The starting design is an 88-residue helical minibinder that rests its first two helices, and the loop between them, against a DUF1488 domain-containing protein from Bosea.

Target: MRLAMAFVFDAHTAPDLANWRQGVRFCMVDGTRRATCLIGTSTLRELGPDELESDKQCLAQFYLHCGVIASAAARLLGAGVSEGNSIVQVMLANLL

Starting design: SSLANLLEALGAIVGLQAQAAEVGVKIDELDIRLFLKQYNLSEKDKELIVKAVKDKKAFDEVEKLVKKSGDKELIAEFAEIKKKREAQ

Predicted starting complex, target first:
Amino acid sequence: MRLAMAFVFDAHTAPDLANWRQGVRFCMVDGTRRATCLIGTSTLRELGPDELESDKQCLAQFYLHCGVIASAAARLLGAGVSEGNSIVQVMLANLL
Amino acid sequence: SSLANLLEALGAIVGLQAQAAEVGVKIDELDIRLFLKQYNLSEKDKELIVKAVKDKKAFDEVEKLVKKSGDKELIAEFAEIKKKREAQ
């Protein structure tokens, strides 16, 4: 059967904004486990030239780069970054 | 099953597109392909998903495959995907 599974984006749980627009929270799943990830607003701002002054702008920036963000989150989770159930932070260095 | 994996990935993309549309974003093909790397899919299935996302004819071909399978759970899953796609 499956001996290892990669984490994939959980499309059944909509991303949402963390308190005070710290960033966008999203979930990754691997069939049996769920991981909560966060990409900070400062990191999202680095991905483009636009101001991120509203909830809609922050979410839009997340979706505009969702493939690369999800790929980075999967790599972090595959490397065991979230030892335990803590929130996995996707940093600019993980996107580069 | 490979059809189940295909529907899981397709459903994830359609759901993500619906969410992105609410904030005025259209997810491009490169991001779809990066997204699909995380799923256990053949290259043929990845291409079918990319086409089905953009092209109604290809989406209808996936529907035919699902109905031909006779699998009640996959048929129900596809119906939800179709509903989300049409709501956009």

The binder's Leu16, Gln19, Ala20, Val23 and Val25 gather around target Tyr63. On the binder's second helix, Asp31 and Leu34 meet target Gly67, while Phe35 and Gln38 reach a target loop at Phe9 and Val8, respectively. Every structure here, and every verdict on whether binding rises, falls or holds, comes from computation rather than measurement. Mutations always refer to the binder, and the starting design serves as the current lead at the outset.

## Candidate 1

Q: What does p.Val25Phe do?

A: It scores far below the current lead. Val25, in the binder's loop, nestles against target Ala60, Tyr63 and Leu64. With phenylalanine, the binder cannot be placed reliably, perhaps because the ring is too large for that space.

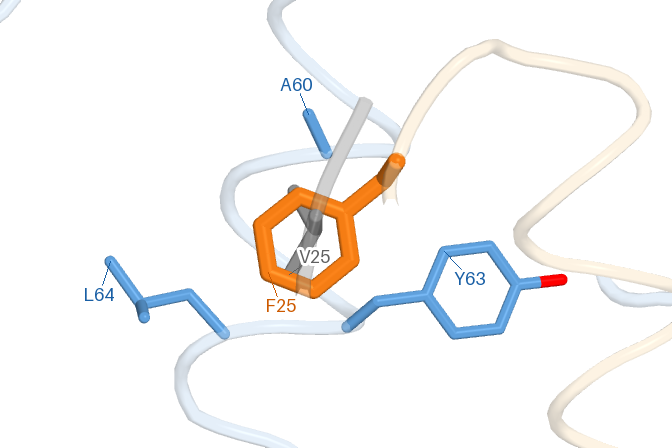
p.Val25Phe beside target Ala60, Tyr63 and Leu64, with the old side chain gray, the new one orange and target residues blue. In every panel, a dashed line is a polar contact in that particular model; some don't hold up in repeat predictions, and the text doesn't count them.

## Candidate 2

Q: How does p.Gln19Arg + p.Gln38Trp fare?

A: The modelled interaction gets stronger, and this becomes the current lead. Arg19 keeps glutamine's contact with target Ala14 and Tyr63, though in this model it lacks the hydrogen bonds to Tyr63 and the Ala11 backbone. Gln38 touched target Val8 and Ala74; Trp38 lies against Ser71, Ala74 and Arg75 and hydrogen-bonds to Ser71. Its broad ring may cover that helix better, but neither mutation can take the credit alone.

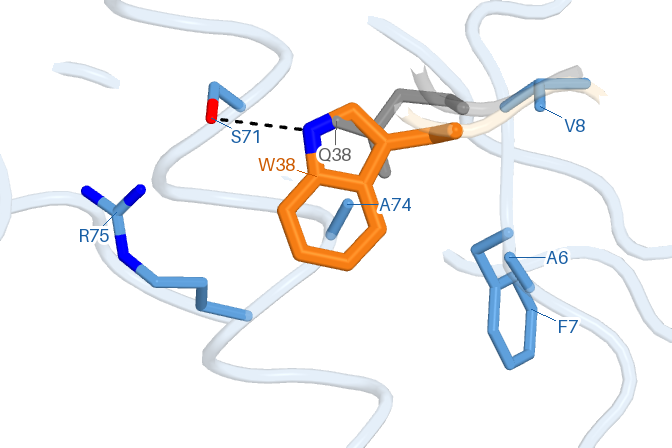
p.Gln38Trp among target Val8, Ser71, Ala74 and Arg75.

## Candidate 3

Q: What follows from p.Arg19Pro?

A: The candidate falls far below the current lead. Arg19 leans on target Ala14 and Tyr63, whereas the proline version has no dependable docked position. Proline lacks a backbone NH and probably distorts the binder's first helix.

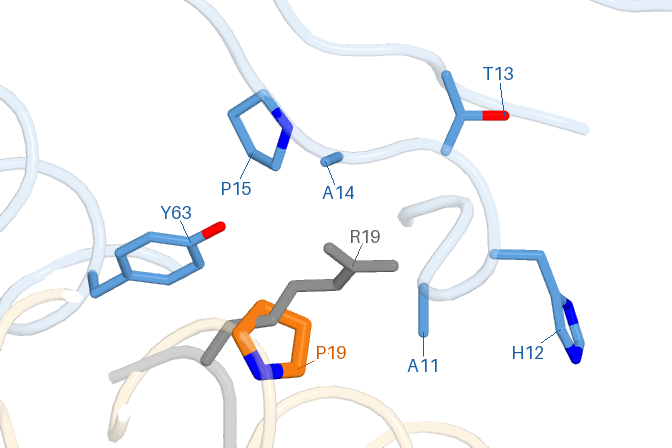
p.Arg19Pro near target Ala11, Ala14 and Tyr63.

## Candidate 4

Q: What is the effect of p.Lys68Ala?

A: It scores level with the current lead and is not kept. Neither lysine nor alanine at this spot on the binder's fourth helix touches the target consistently, which probably explains the indifference.

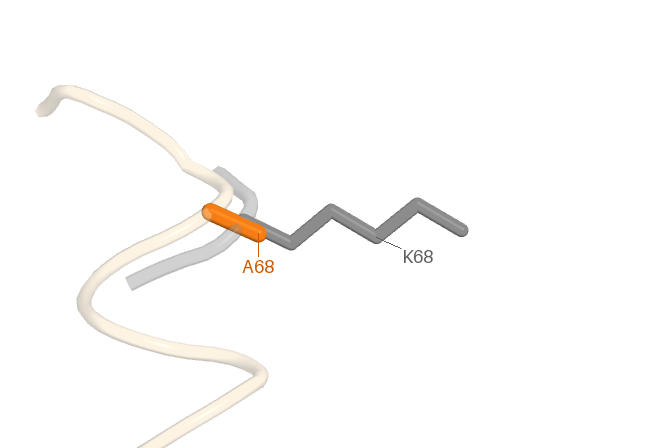
p.Lys68Ala, with no target residue close enough to draw.

## Candidate 5

Q: Where does p.Val23Thr + p.Leu34Val land?

A: Far below the current lead. Val23 sits among target Lys56, Leu59, Ala60 and Tyr63, and Leu34 covers target Gly67 and Val68. The variant gives no trustworthy arrangement. Threonine brings a hydroxyl into largely nonpolar surroundings and valine shortens the reach at 34, but this pair cannot apportion the blame.

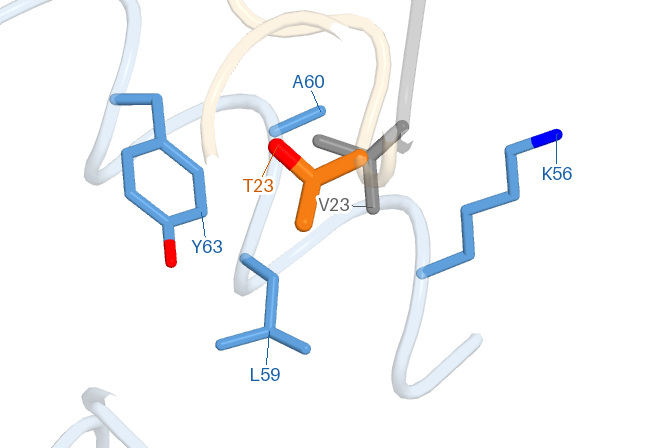
p.Val23Thr overlaid on the earlier design's pose, beside target Lys56, Leu59, Ala60 and Tyr63.

## Candidate 6

Q: What does p.Leu34Val do alone?

A: The modelled interaction gets much weaker, so this mutation could account for the previous result. Val34 keeps target Gly67 but loses Val68. Binder Phe35 gains target Cys66, while binder Asp31 loses its contact with target His65 and its hydrogen bond to the Val68 backbone. Valine branches close to the main chain and may unsettle how this helix sits.

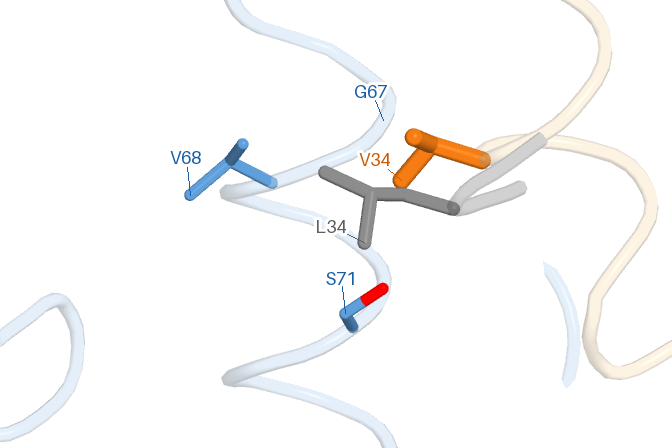
p.Leu34Val opposite target Gly67, Val68 and Ser71.

## Candidate 7

Q: How does p.Gly15Leu compare?

A: It scores above the current lead and replaces it. Gly15 made no lasting contact, whereas Leu15 reaches target Ala11. Leucine adds nonpolar surface and favors a helix more than glycine does, and either effect could contribute.

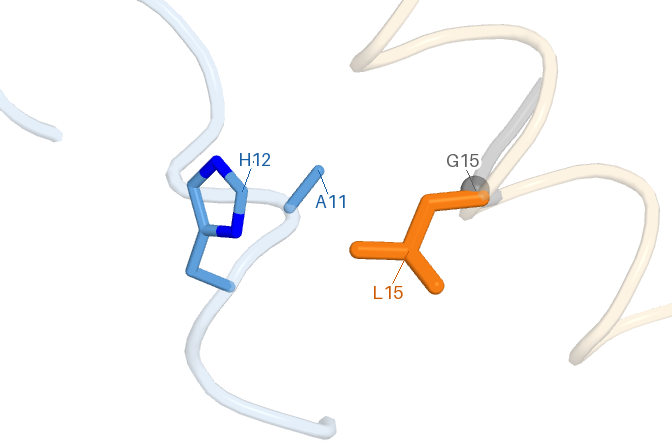
p.Gly15Leu next to target Ala11 and His12.

## Candidate 8

Q: What happens with p.Glu8Ile + p.Tyr39Val?

A: The result is a much weaker modelled interaction. Glu8, on the binder's first helix, touched target Arg2, a contact isoleucine does not hold. Val39 still meets target Val8, as tyrosine did in that loop position. Elsewhere, binder Leu16 loses target Cys66, and binder Asp31 loses target His65 and its bond to the Val68 backbone. The interface seems to shift, though either mutation could be responsible.

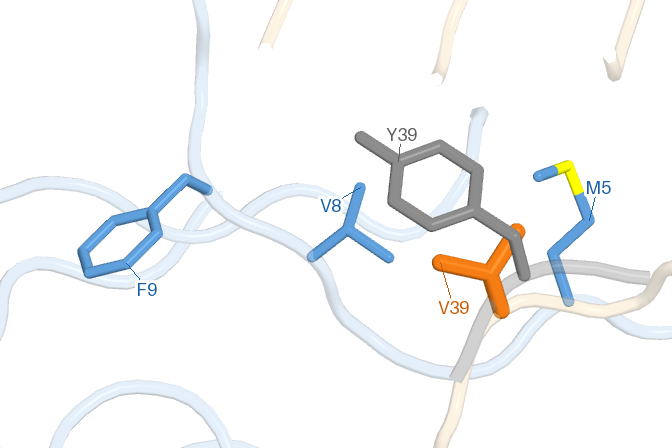
p.Tyr39Val near target Met5, Val8 and Phe9.

## Candidate 9

Q: What comes of p.Asp31Asn?

A: The modelled interaction strengthens, making this the current lead. Asp31 touched target His65 and Gly67 and hydrogen-bonded to the backbone of Gly67 and Val68. Asn31 keeps all of this and adds a bond to the Leu64 backbone. Its amide can donate as well as accept hydrogen bonds, which likely suits a site offering both carbonyl and NH groups.

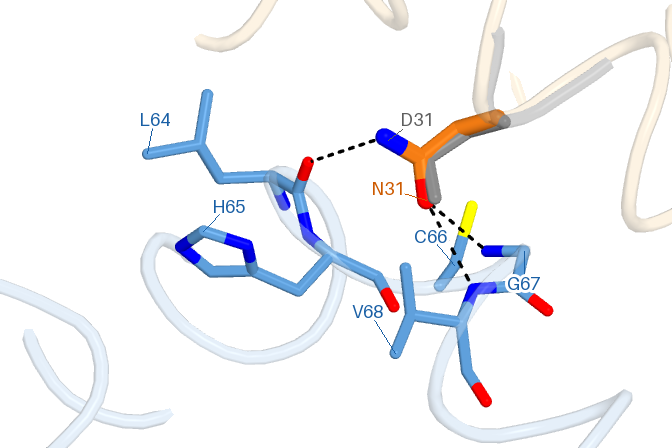
p.Asp31Asn along target Leu64, His65, Cys66, Gly67 and Val68.

## Candidate 10

Q: How does p.Trp38Leu turn out?

A: It scores about even, so Trp38 stays. Leucine gives up target Ser71 and Arg75, keeps Ala74 and picks up Val8 and Ala70. Binder Lys37 also no longer sits near the like-charged target Arg75. These changes may offset the lost hydrogen bond.

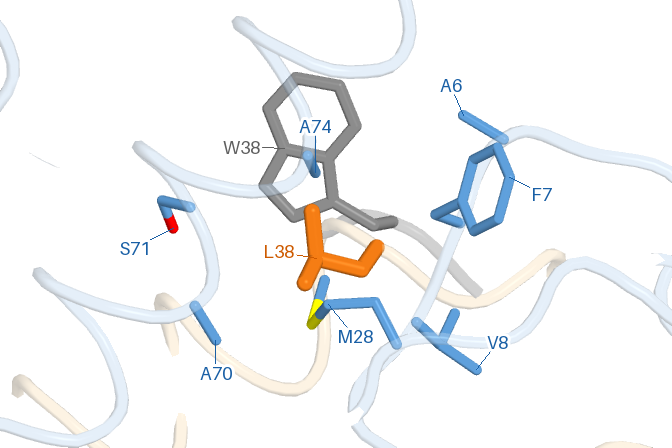
p.Trp38Leu among target Val8, Ala70, Ser71 and Ala74.

## Candidate 11

Q: What does p.Val23Tyr do?

A: Predicted binding is essentially unchanged, and the current lead stands. Tyrosine touches target Lys56, Leu59, Ala60 and Tyr63 just as valine does, and binder Trp38 gains a hydrogen bond to the target Ser71 backbone. Position 23 apparently has room for a ring without profiting from it.

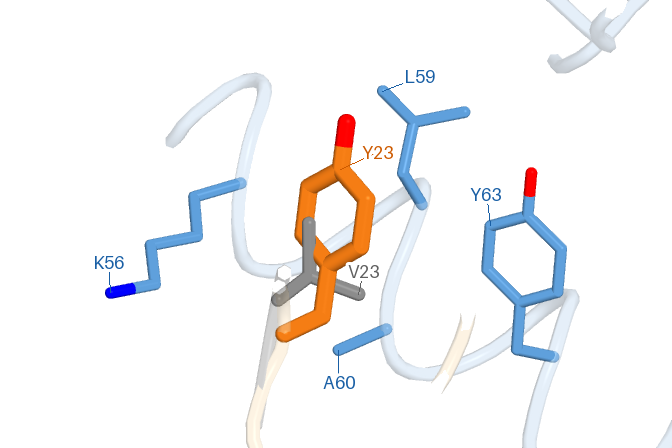
p.Val23Tyr against target Lys56, Leu59, Ala60 and Tyr63.

## Candidate 12

Q: Where does p.Leu16Ile land?

A: Level with the current lead, which keeps Leu16. Isoleucine preserves the contacts with target Phe9 and Tyr63 and adds Ala11. The two nonpolar isomers seem to serve equally well against these rings.

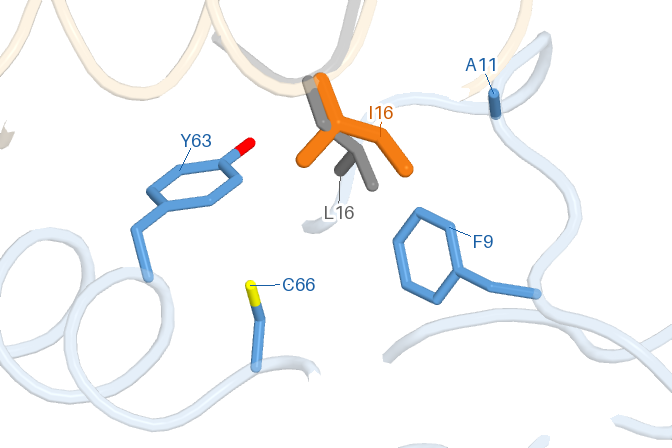
p.Leu16Ile beside target Phe9, Ala11, Tyr63 and Cys66.

## Candidate 13

Q: What follows from p.Asn31Arg?

A: The modelled interaction weakens sharply. Arginine retains the hydrogen bond to the target Leu64 backbone but loses asparagine's bonds to Gly67 and Val68 and its fit against His65 and Gly67. Binder Ile27 loses target Cys66, and binder Lys37 parts from target Arg75. A long side chain that only donates hydrogen bonds probably cannot replace the compact amide.

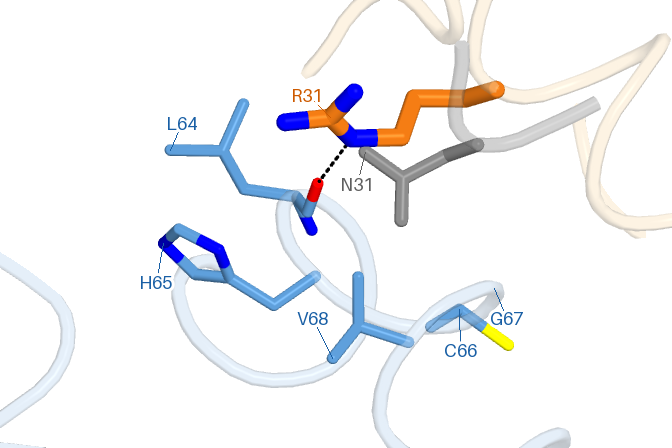
p.Asn31Arg near target Leu64, His65, Gly67 and Val68.

## Candidate 14

Q: How does p.Leu34Ser + p.Trp38Glu fare?

A: It scores much like the current lead and is not adopted. Ser34 still touches target Gly67 and Val68, while Glu38 keeps only Ala74 of tryptophan's partners. The contacts do not explain why this costs so little. Serine's showing suggests that valine's trouble at 34 was shape rather than small size, although Glu38 could be compensating.

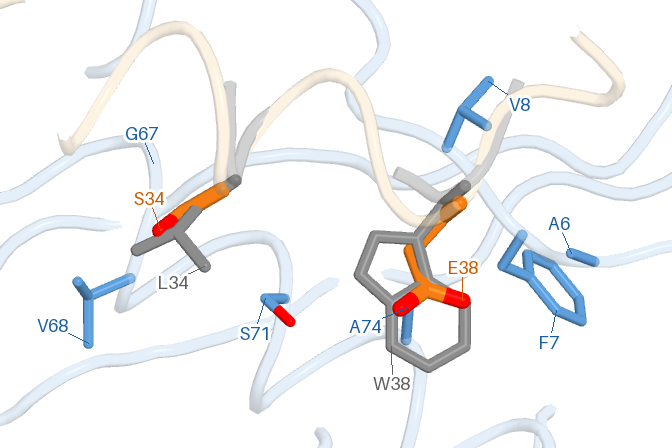
p.Leu34Ser + p.Trp38Glu facing target Gly67, Val68, Ser71 and Ala74.

## Candidate 15

Q: What is the effect of p.Trp38Asn?

A: The modelled interaction holds steady, and Trp38 remains. Asparagine leaves target Ser71, Ala74 and Arg75 to touch Ala6 and hydrogen-bond to the Phe7 backbone. Target Leu3 now meets binder Glu8 and Tyr39 and forms a backbone hydrogen bond with binder Asn40. Contacts near the target's N-terminus may make up for those lost on its helix.

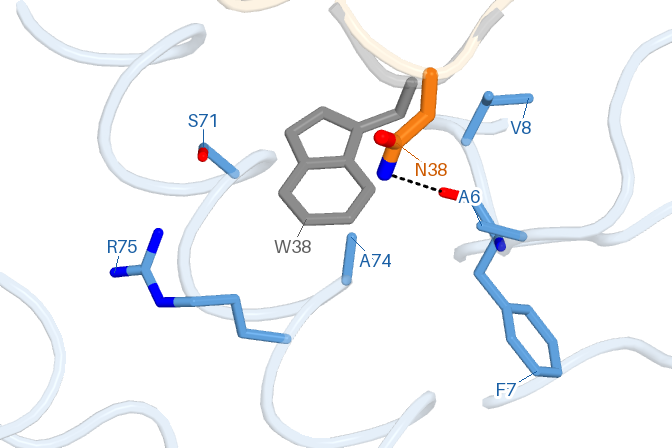
p.Trp38Asn among target Ala6, Phe7, Ser71, Ala74 and Arg75.

## Candidate 16

Q: What happens with p.Arg19Leu + p.Asn31Ser?

A: It scores far below the current lead. There, Arg19 touches target Ala14 and Tyr63 and hydrogen-bonds to the Ala11 backbone, while Asn31 bonds to the backbone of target Leu64, Gly67 and Val68. The variant's placement is uncertain. Leucine's side chain cannot hydrogen-bond and serine may be too short to span its site, but their effects are not separated.

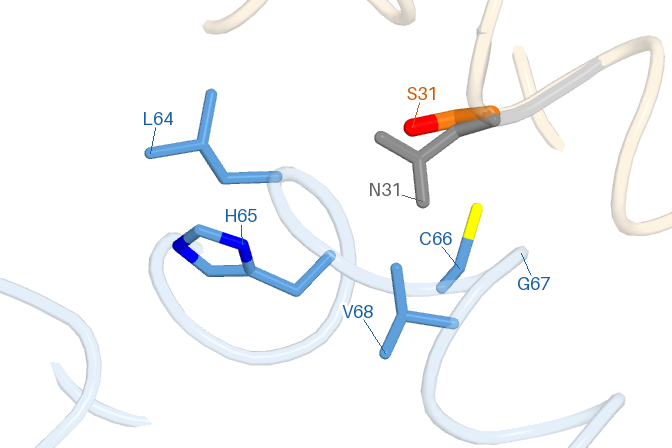
p.Asn31Ser overlaid on the earlier design's pose, beside target Leu64, Gly67 and Val68.

## Candidate 17

Q: How does p.Ala20Val compare?

A: It drops far below the current lead. Ala20, on the binder's first helix, lies against target Tyr63, and with valine no convincing complex emerges. The extra methyl groups probably crowd the ring.

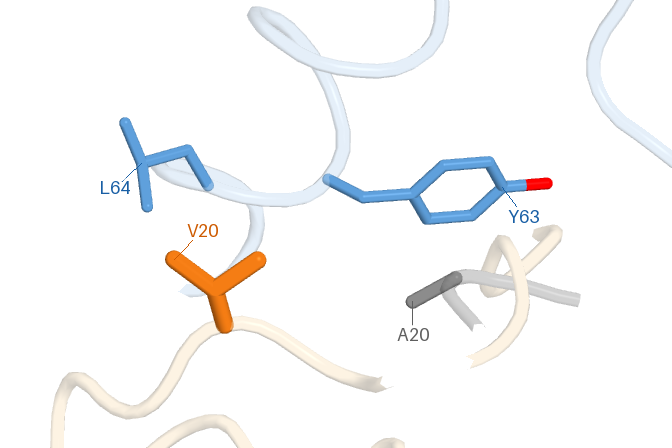
p.Ala20Val overlaid on the earlier design's pose, beside target Tyr63 and Leu64.

## What the target wants

The best design is candidate 9, carrying p.Gly15Leu + p.Gln19Arg + p.Asp31Asn + p.Gln38Trp. It scores far above the start, and its interface is predicted with confidence.

Final design: SSLANLLEALGAIVLLQARAAEVGVKIDELNIRLFLKWYNLSEKDKELIVKAVKDKKAFDEVEKLVKKSGDKELIAEFAEIKKKREAQ

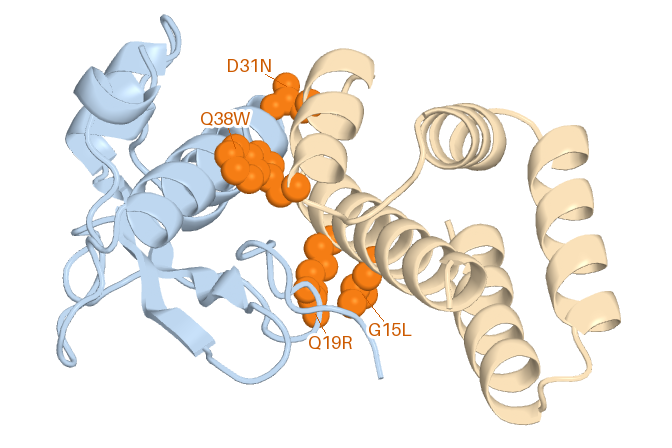
The whole final complex, with the target pale blue, the binder pale orange and the side chains that differ from the start as orange spheres.

The predictions favor a close, largely nonpolar fit around target Tyr63: leucine or isoleucine at binder position 16, alanine at 20, valine or tyrosine at 23 and valine at 25. Binder Leu15 extends this surface to target Ala11 and His12, and Arg19 bridges the target's loop and Tyr63. At binder position 31 they favor asparagine, whose compact amide engages the target backbone at Leu64, Gly67 and Val68.

Binder Leu34 covers target Gly67 and Val68, although serine is tolerated alongside Glu38. Binder Phe35 and Tyr39 supply aromatic contacts to target Phe9 and Val8, with their individual contributions untested. Position 38 is permissive, with leucine and asparagine matching tryptophan.

The predictions argue against proline at binder position 19, added bulk at 20 or 25, arginine at 31 and valine at 34. The pairs p.Glu8Ile + p.Tyr39Val and p.Arg19Leu + p.Asn31Ser are also disfavored, though the harm cannot be assigned to either member.